The target is the bacterial hydrogenase maturation factor HypA.

Target sequence: MHEMAIAQSIIEIVEREARKHNSSGVRKVKVQIGEFSGVVKEALEFSFEIAKSGTVAENAELEIEIVEFKARCKVCGFEINGVDDFNLFCSRCGDPMEIVSGREMRVEYIEIE

Starting nanobody, numbered sequentially: QVQLQESGGGVVGPGGSLRLACAFSGRSENLDRLAWFRQTPGEERDFVAAIYAASGATSYGDFVEGRFTITRDNAKNTVNLQMNFLKPEDTADYYCAAIYLTPLGILIIYWGQGTQVTVSS

Predicted starting complex, target first:
Amino acid sequence: MHEMAIAQSIIEIVEREARKHNSSGVRKVKVQIGEFSGVVKEALEFSFEIAKSGTVAENAELEIEIVEFKARCKVCGFEINGVDDFNLFCSRCGDPMEIVSGREMRVEYIEIE
Amino acid sequence: QVQLQESGGGVVGPGGSLRLACAFSGRSENLDRLAWFRQTPGEERDFVAAIYAASGATSYGDFVEGRFTITRDNAKNTVNLQMNFLKPEDTADYYCAAIYLTPLGILIIYWGQGTQVTVSS
Repeated sequence: MHEMAIAQSIIEIVEREARKHNSSGVRKVKVQIGEFSGVVKEALEFSFEIAKSGTVAENAELEIEIVEFKARCKVCGFEINGVDDFNLFCSRCGDPMEIVSGREMRVEYIEIE
Repeated sequence: QVQLQESGGGVVGPGGSLRLACAFSGRSENLDRLAWFRQTPGEERDFVAAIYAASGATSYGDFVEGRFTITRDNAKNTVNLQMNFLKPEDTADYYCAAIYLTPLGILIIYWGQGTQVTVSS
């Protein structure tokens, strides 16, 4: 996924929410990015700096939380962490694994000035 | 516009009590909760207590251990934090926050200016 397109989407969300709150400026934007999302943190930070120019978020700080990948067997409850250990099927009972976290790509909060 | 003003901070000995107040003015639409946080230099803000706007339910940080009570006075438009049995570890700047939850699930946070609490012998 292209980090500039993600940064632009974040700015669109921030502008829409800031407008609803009649805000003239945004101080911080907190986003959650899953480990399994394919997003490079540093590239998103760079893209955000470019995308925020001339917007309500021009002076905003971007804070990125990387959310660890986790999967769980729905049947027996066996869990794995980290993308390197992922299998489609539970090693204990053979049933499908369910992804619990690590696909996040969302704005968590916005601080208004 | 949302405005928050904290008061009631000060210096107290170990085991003492303080009552913090936060004057809140702002719209009630999408208001999720009013809260207290605290911060020591060089650290991120720690959650202390919250009171939910719709239910009146309260929540506390683990370190509170039953020593603090958050209340809301709708008539005076204040949210208060009663702090008892204070420890040196409670020394921090205390911040009031108004937290809105949009239909998209995004939190919008307004912070007050902070009030200092110092617990020393």

All structures here were modelled, and the effects on binding were predicted from those models rather than measured.

## Design 1: R27→H + L107→I

The nanobody's R27, in CDR1, had no stable contact. Its L107, in CDR3, made backbone hydrogen bonds with target E108 and I110 and lay against target Y109. Predicted binding was essentially unchanged, so the starting sequence remained the current lead. I107 kept those contacts, and H27 hydrogen-bonded to target H21, but binder I108 lost touch with that histidine, possibly cancelling the gain.

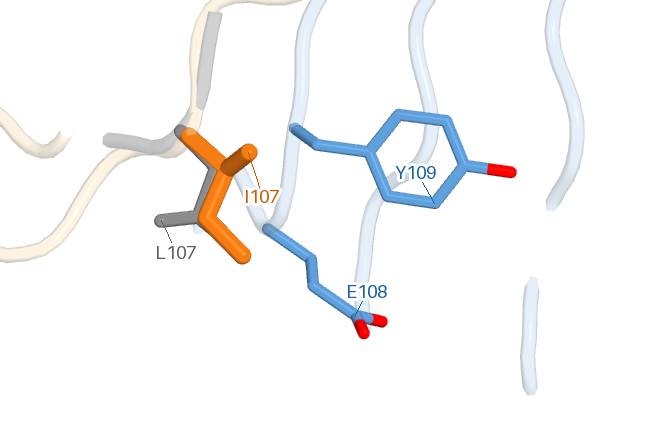
L107→I near target E108 and Y109, with the old side chain gray, the new one orange and target residues blue. Each close-up shows one of several predicted models, with close polar atoms joined by dashes; the description keeps to bonds found in a majority of the models.

## Design 2: R27→L + I106→V

Alongside the unengaged R27, this changed CDR3's I106, which rested on target V107 and I110. The prediction hardly moved. L27 found no partner, while V106 kept both contacts and added target Y109, suggesting that a smaller branched hydrophobe also fits.

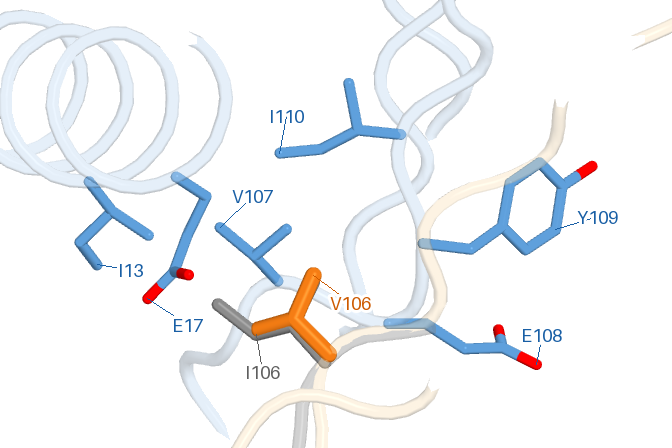
I106→V with target V107, Y109 and I110.

## Design 3: I108→W

I108 in CDR3 sat against target H21, on a helix, and I110 and I112, on a strand. The mutant was a poorer predicted binder. It could not be placed reliably, perhaps because an indole is too bulky for the space between helix and strand.

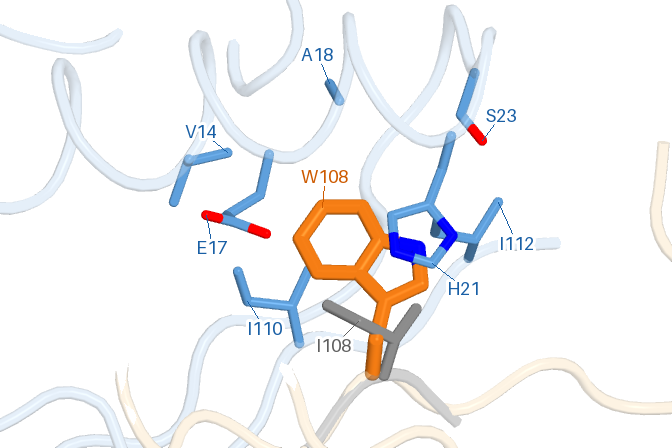
I108→W among target H21, I110 and I112.

## Design 4: A53→V + L107→G

A53 in CDR2 made no lasting contact, whereas L107 bonded to the target's backbone and touched its Y109. This pair came out level in the prediction. V53 stayed unengaged, and G107 lost the tyrosine contact but kept the hydrogen bonds. Position 107 apparently contributes mainly through its backbone, as in β-strand pairing.

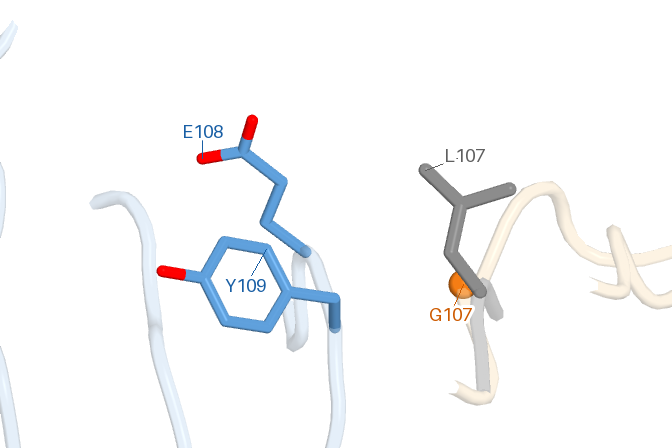
L107→G beside target E108 and Y109.

## Design 5: L104→V + I109→A

In CDR3, L104 grazed target R16 and E17, while I109 leaned on target Y109 and made backbone hydrogen bonds with target I110 and I112. The modelled interface deteriorated, and no dependable pose emerged. Alanine offers less hydrophobic surface and favors strands less than isoleucine, a plausible cause, though L104→V may have contributed.

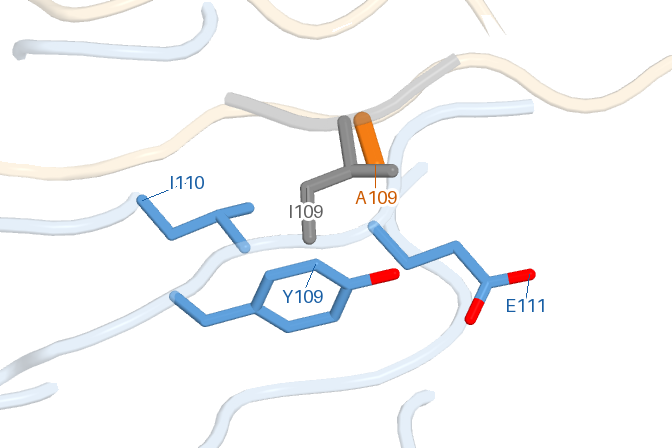
I109→A facing target Y109, I110 and E111.

## Design 6: L107→N

The leucine beside target Y109, backbone-bonded to target E108 and I110, became a polar residue. Predicted binding stayed about the same. N107 preserved all these contacts, again suggesting that this site need not be hydrophobic.

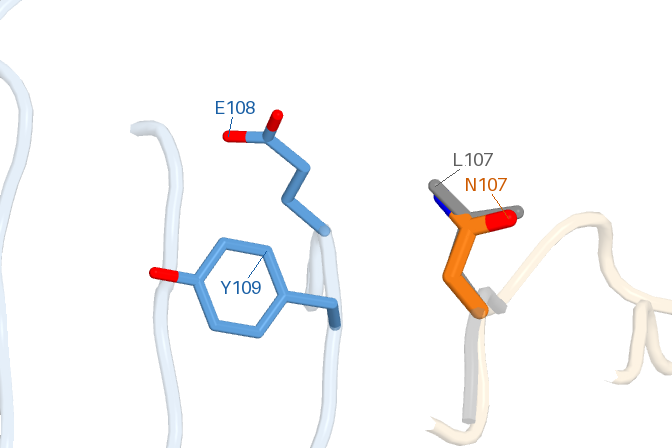
L107→N next to target E108 and Y109.

## Design 7: I108→K

Lysine replaced the isoleucine nestled against target H21, I110 and I112. The change was computed to be unfavorable. The binding mode became uncertain; burying a charge against two isoleucines would probably be costly.

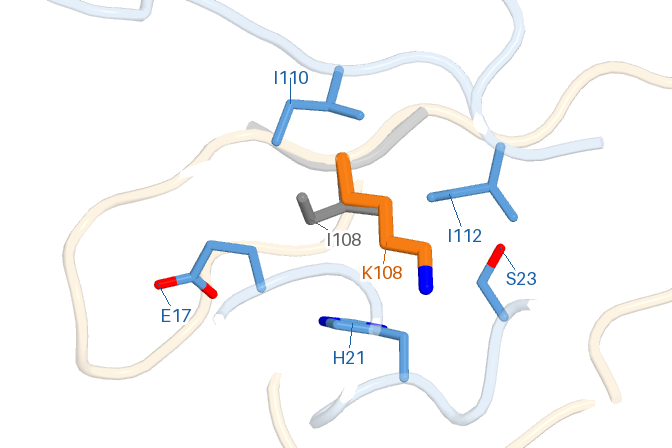
I108→K laid onto the earlier pose, near target H21, I110 and I112.

## Design 8: I106→L + I109→V

I106 touched target V107 and I110, and I109 met target Y109 while pairing with the strand's backbone. The design came out behind in the prediction. With no trustworthy pose, contacts cannot explain why, though such conservative swaps hint that shape matters as well as hydrophobicity.

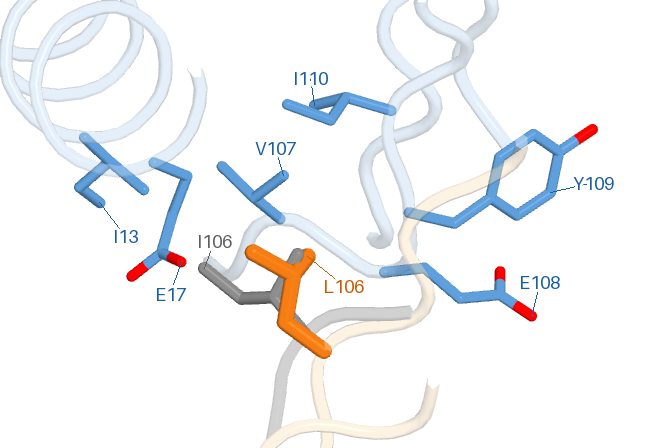
I106→L by target V107, Y109 and I110.

## Design 9: L107→D + I109→L

Both original residues flanked target Y109 and hydrogen-bonded to the target's backbone. Predicted binding was reduced, and the model settled on no clear arrangement. Aspartate near target E108 or the loss of β-branching at 109 could have been responsible; this design could not separate them.

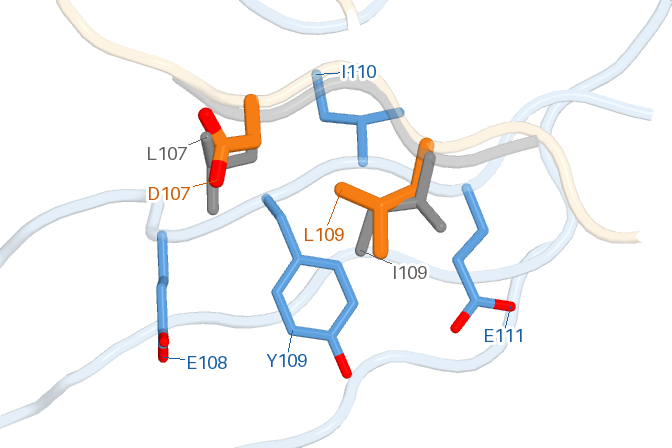
L107→D + I109→L along target E108, Y109, I110 and E111.

## Design 10: Y100→E

Y100 in CDR3 lay against target H21. Glutamate made no appreciable difference to predicted binding. E100 hydrogen-bonded to the same histidine, seemingly an even trade for the ring contact.

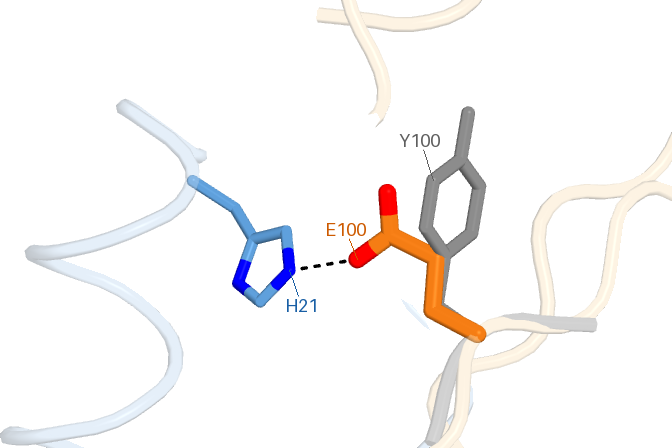
Y100→E beside target H21.

## Design 11: I106→R

Arginine took the place of the isoleucine covering target V107 and I110. This was a poorer predicted binder, without a reliable pose. A long, charged side chain likely suits that nonpolar patch badly.

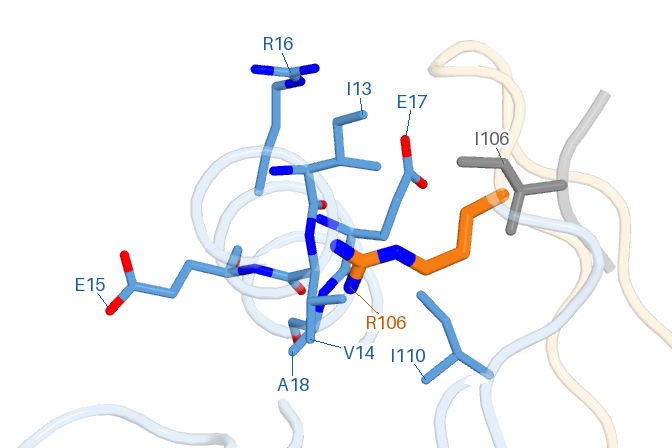
I106→R laid onto the earlier pose, near target I13, E17 and I110.

## Design 12: R27→T + I108→W

R27 had no regular partner, while I108 contacted target H21, I110 and I112. The modelled interface deteriorated, and the nanobody's placement was unresolved. Tryptophan had done the same alone, making it the likelier cause.

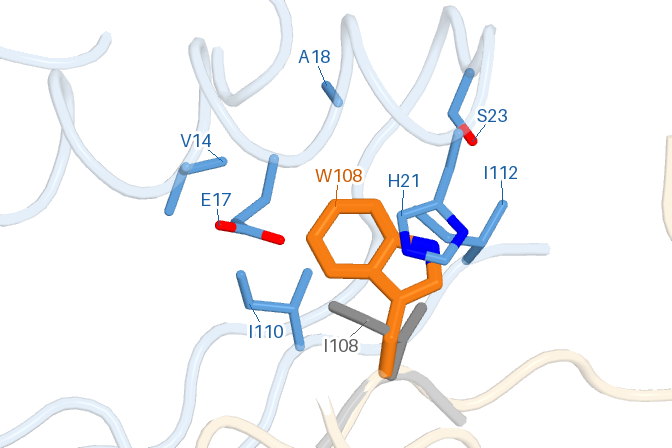
I108→W with target E17, H21, I110 and I112.

## Design 13: N30→G + L107→D

N30 in CDR1 did not engage the target, and L107 had its backbone bonds and contact with target Y109. The pair came out ahead in the prediction and became the current lead. G30 remained unengaged, D107 kept leucine's contacts, and binder I106 now reached target Y109 too. Neither mutation was tested alone, so credit is unassigned, but aspartate's acceptance here shifts suspicion in design 9 toward I109→L.

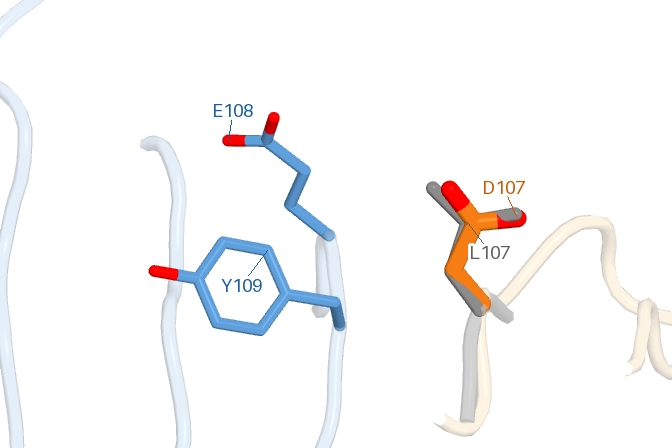
L107→D alongside target E108 and Y109.

## Design 14: T102→K + I106→R

T102 in CDR3 touched target E17, and I106 now covered target V107, Y109 and I110. Predicted binding was sharply reduced, with no convincing pose. Arginine at 106 had already been unfavorable alone, so lysine's share is unknown.

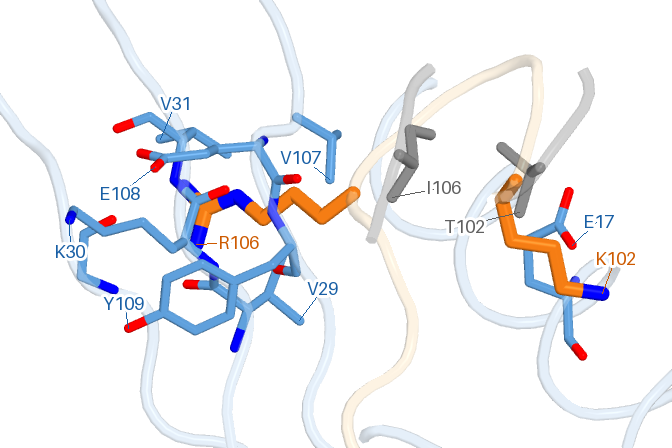
T102→K + I106→R laid onto the earlier pose, near target E17, V107, E108 and Y109.

## Design 15: T102→S

This removed a methyl group from the threonine resting on target E17. Predicted binding improved, and the mutation was carried into the current lead. S102 only brushed E17, while binder R27 now lay against target H21 and hydrogen-bonded to it. The smaller residue may have let the loops settle differently against the helix.

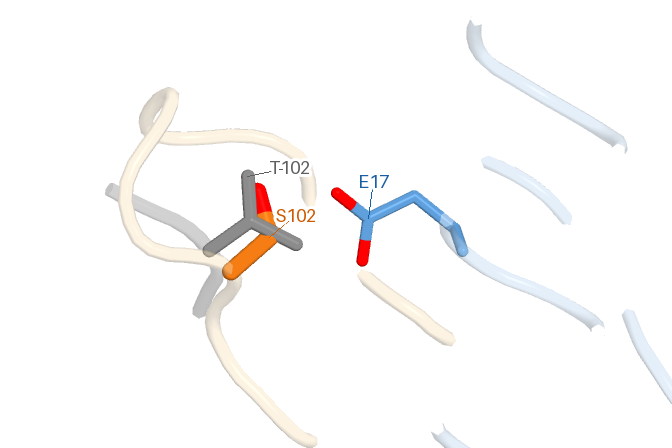
T102→S near target E17.

## Design 16: S102→R + I106→F

S102 skimmed target E17, and I106 sat on target V107, Y109 and I110. The result was a far poorer predicted binder. F106 additionally reached target I13 and E108, and binder W111 gained a backbone bond to target I112. However, R102 found no steady partner, and binder R27 and Y100 no longer nestled against target H21. Extra bulk at either position may have displaced the loops from the helix.

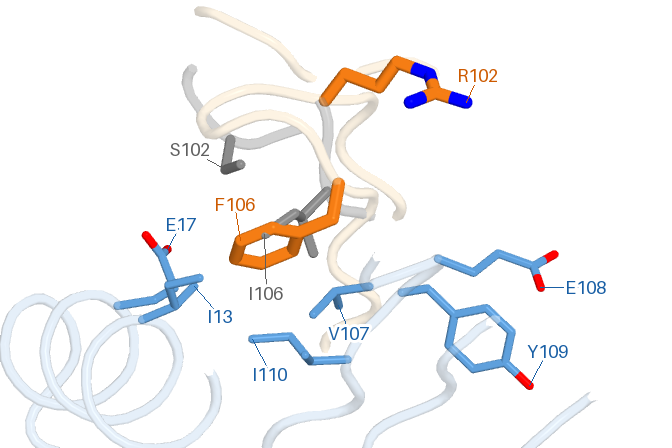
S102→R + I106→F with target I13, E17, V107, Y109 and I110.

## Design 17: R27→Q + I109→V

R27 now engaged target H21, while I109 touched target Y109 and E111 and made its backbone bonds. The combination was computed to be unfavorable. V109 retained its contacts but Q27 had none, which points to the lost H21 interaction, although a cost from the smaller valine cannot be excluded.

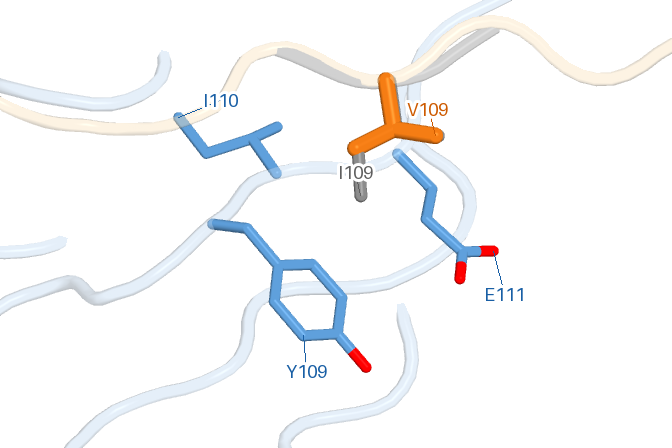
I109→V across from target Y109, I110 and E111.

## Design 18: S28→L + Y110→F

S28 in CDR1 had no consistent contact. CDR3's Y110 hydrogen-bonded to target H21 and lay on target I112. The modelled interface improved, and both mutations were kept. L28 stayed unengaged, while F110 gave up the hydrogen bond and contacted target I112 and E113. Binder R27 kept only its hydrogen bond to H21. Phenylalanine may sit better at the strand's end, but the mutations were not separated.

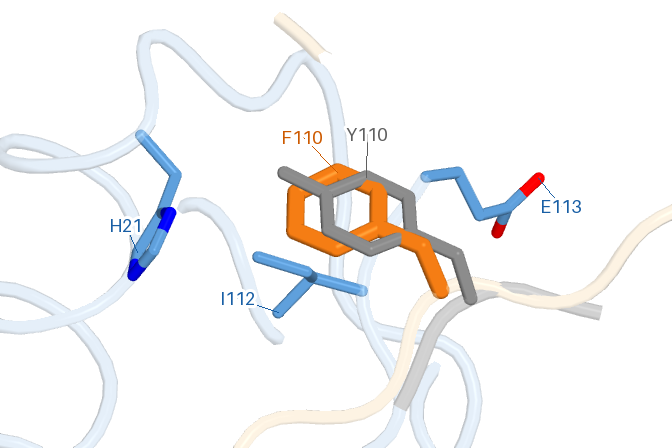
Y110→F with target H21, I112 and E113.

## What the predictions favor

Design 18 was the best overall, carrying S28→L + N30→G + T102→S + L107→D + Y110→F. It was a far better predicted binder than the start, with a moderately confident interface.

Final sequence: QVQLQESGGGVVGPGGSLRLACAFSGRLEGLDRLAWFRQTPGEERDFVAAIYAASGATSYGDFVEGRFTITRDNAKNTVNLQMNFLKPEDTADYYCAAIYLSPLGIDIIFWGQGTQVTVSS

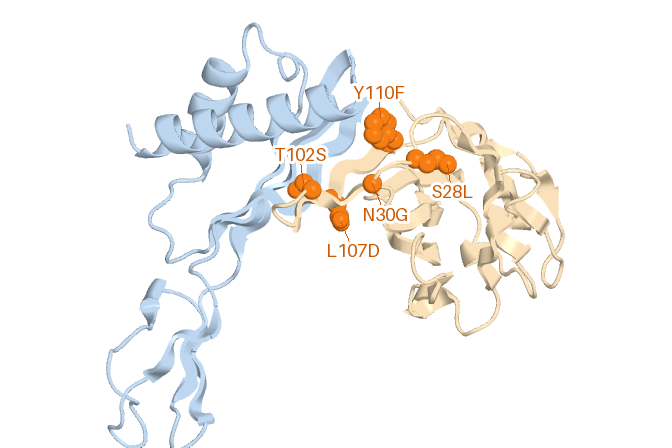
The final complex, with HypA pale blue, the nanobody pale orange and side chains differing from the start as orange spheres.

The predictions favor a CDR3 that pairs with HypA's C-terminal strand, using the backbones of binder positions 107 and 109 to bond to target E108, I110 and I112. The side chain at 107 is permissive, accepting nonpolar, polar and acidic residues, even glycine. Isoleucine is the safest choice at 109, since every design replacing it fell behind, though always with another mutation present.

Binder positions 106 and 108 favor compact, branched hydrophobes: isoleucine or valine over target V107 and I110, and isoleucine against target H21, I110 and I112. An aromatic at 110 covers target I112, and framework W111 touches and hydrogen-bonds to target E111.

On the helix, the models prefer a small residue at 102 near target E17, together with partners for target H21, such as R27 and either tyrosine or glutamate at 100. They argue against arginine at 106 and lysine or tryptophan at 108, and, less conclusively, against phenylalanine at 106 or long basic residues at 102.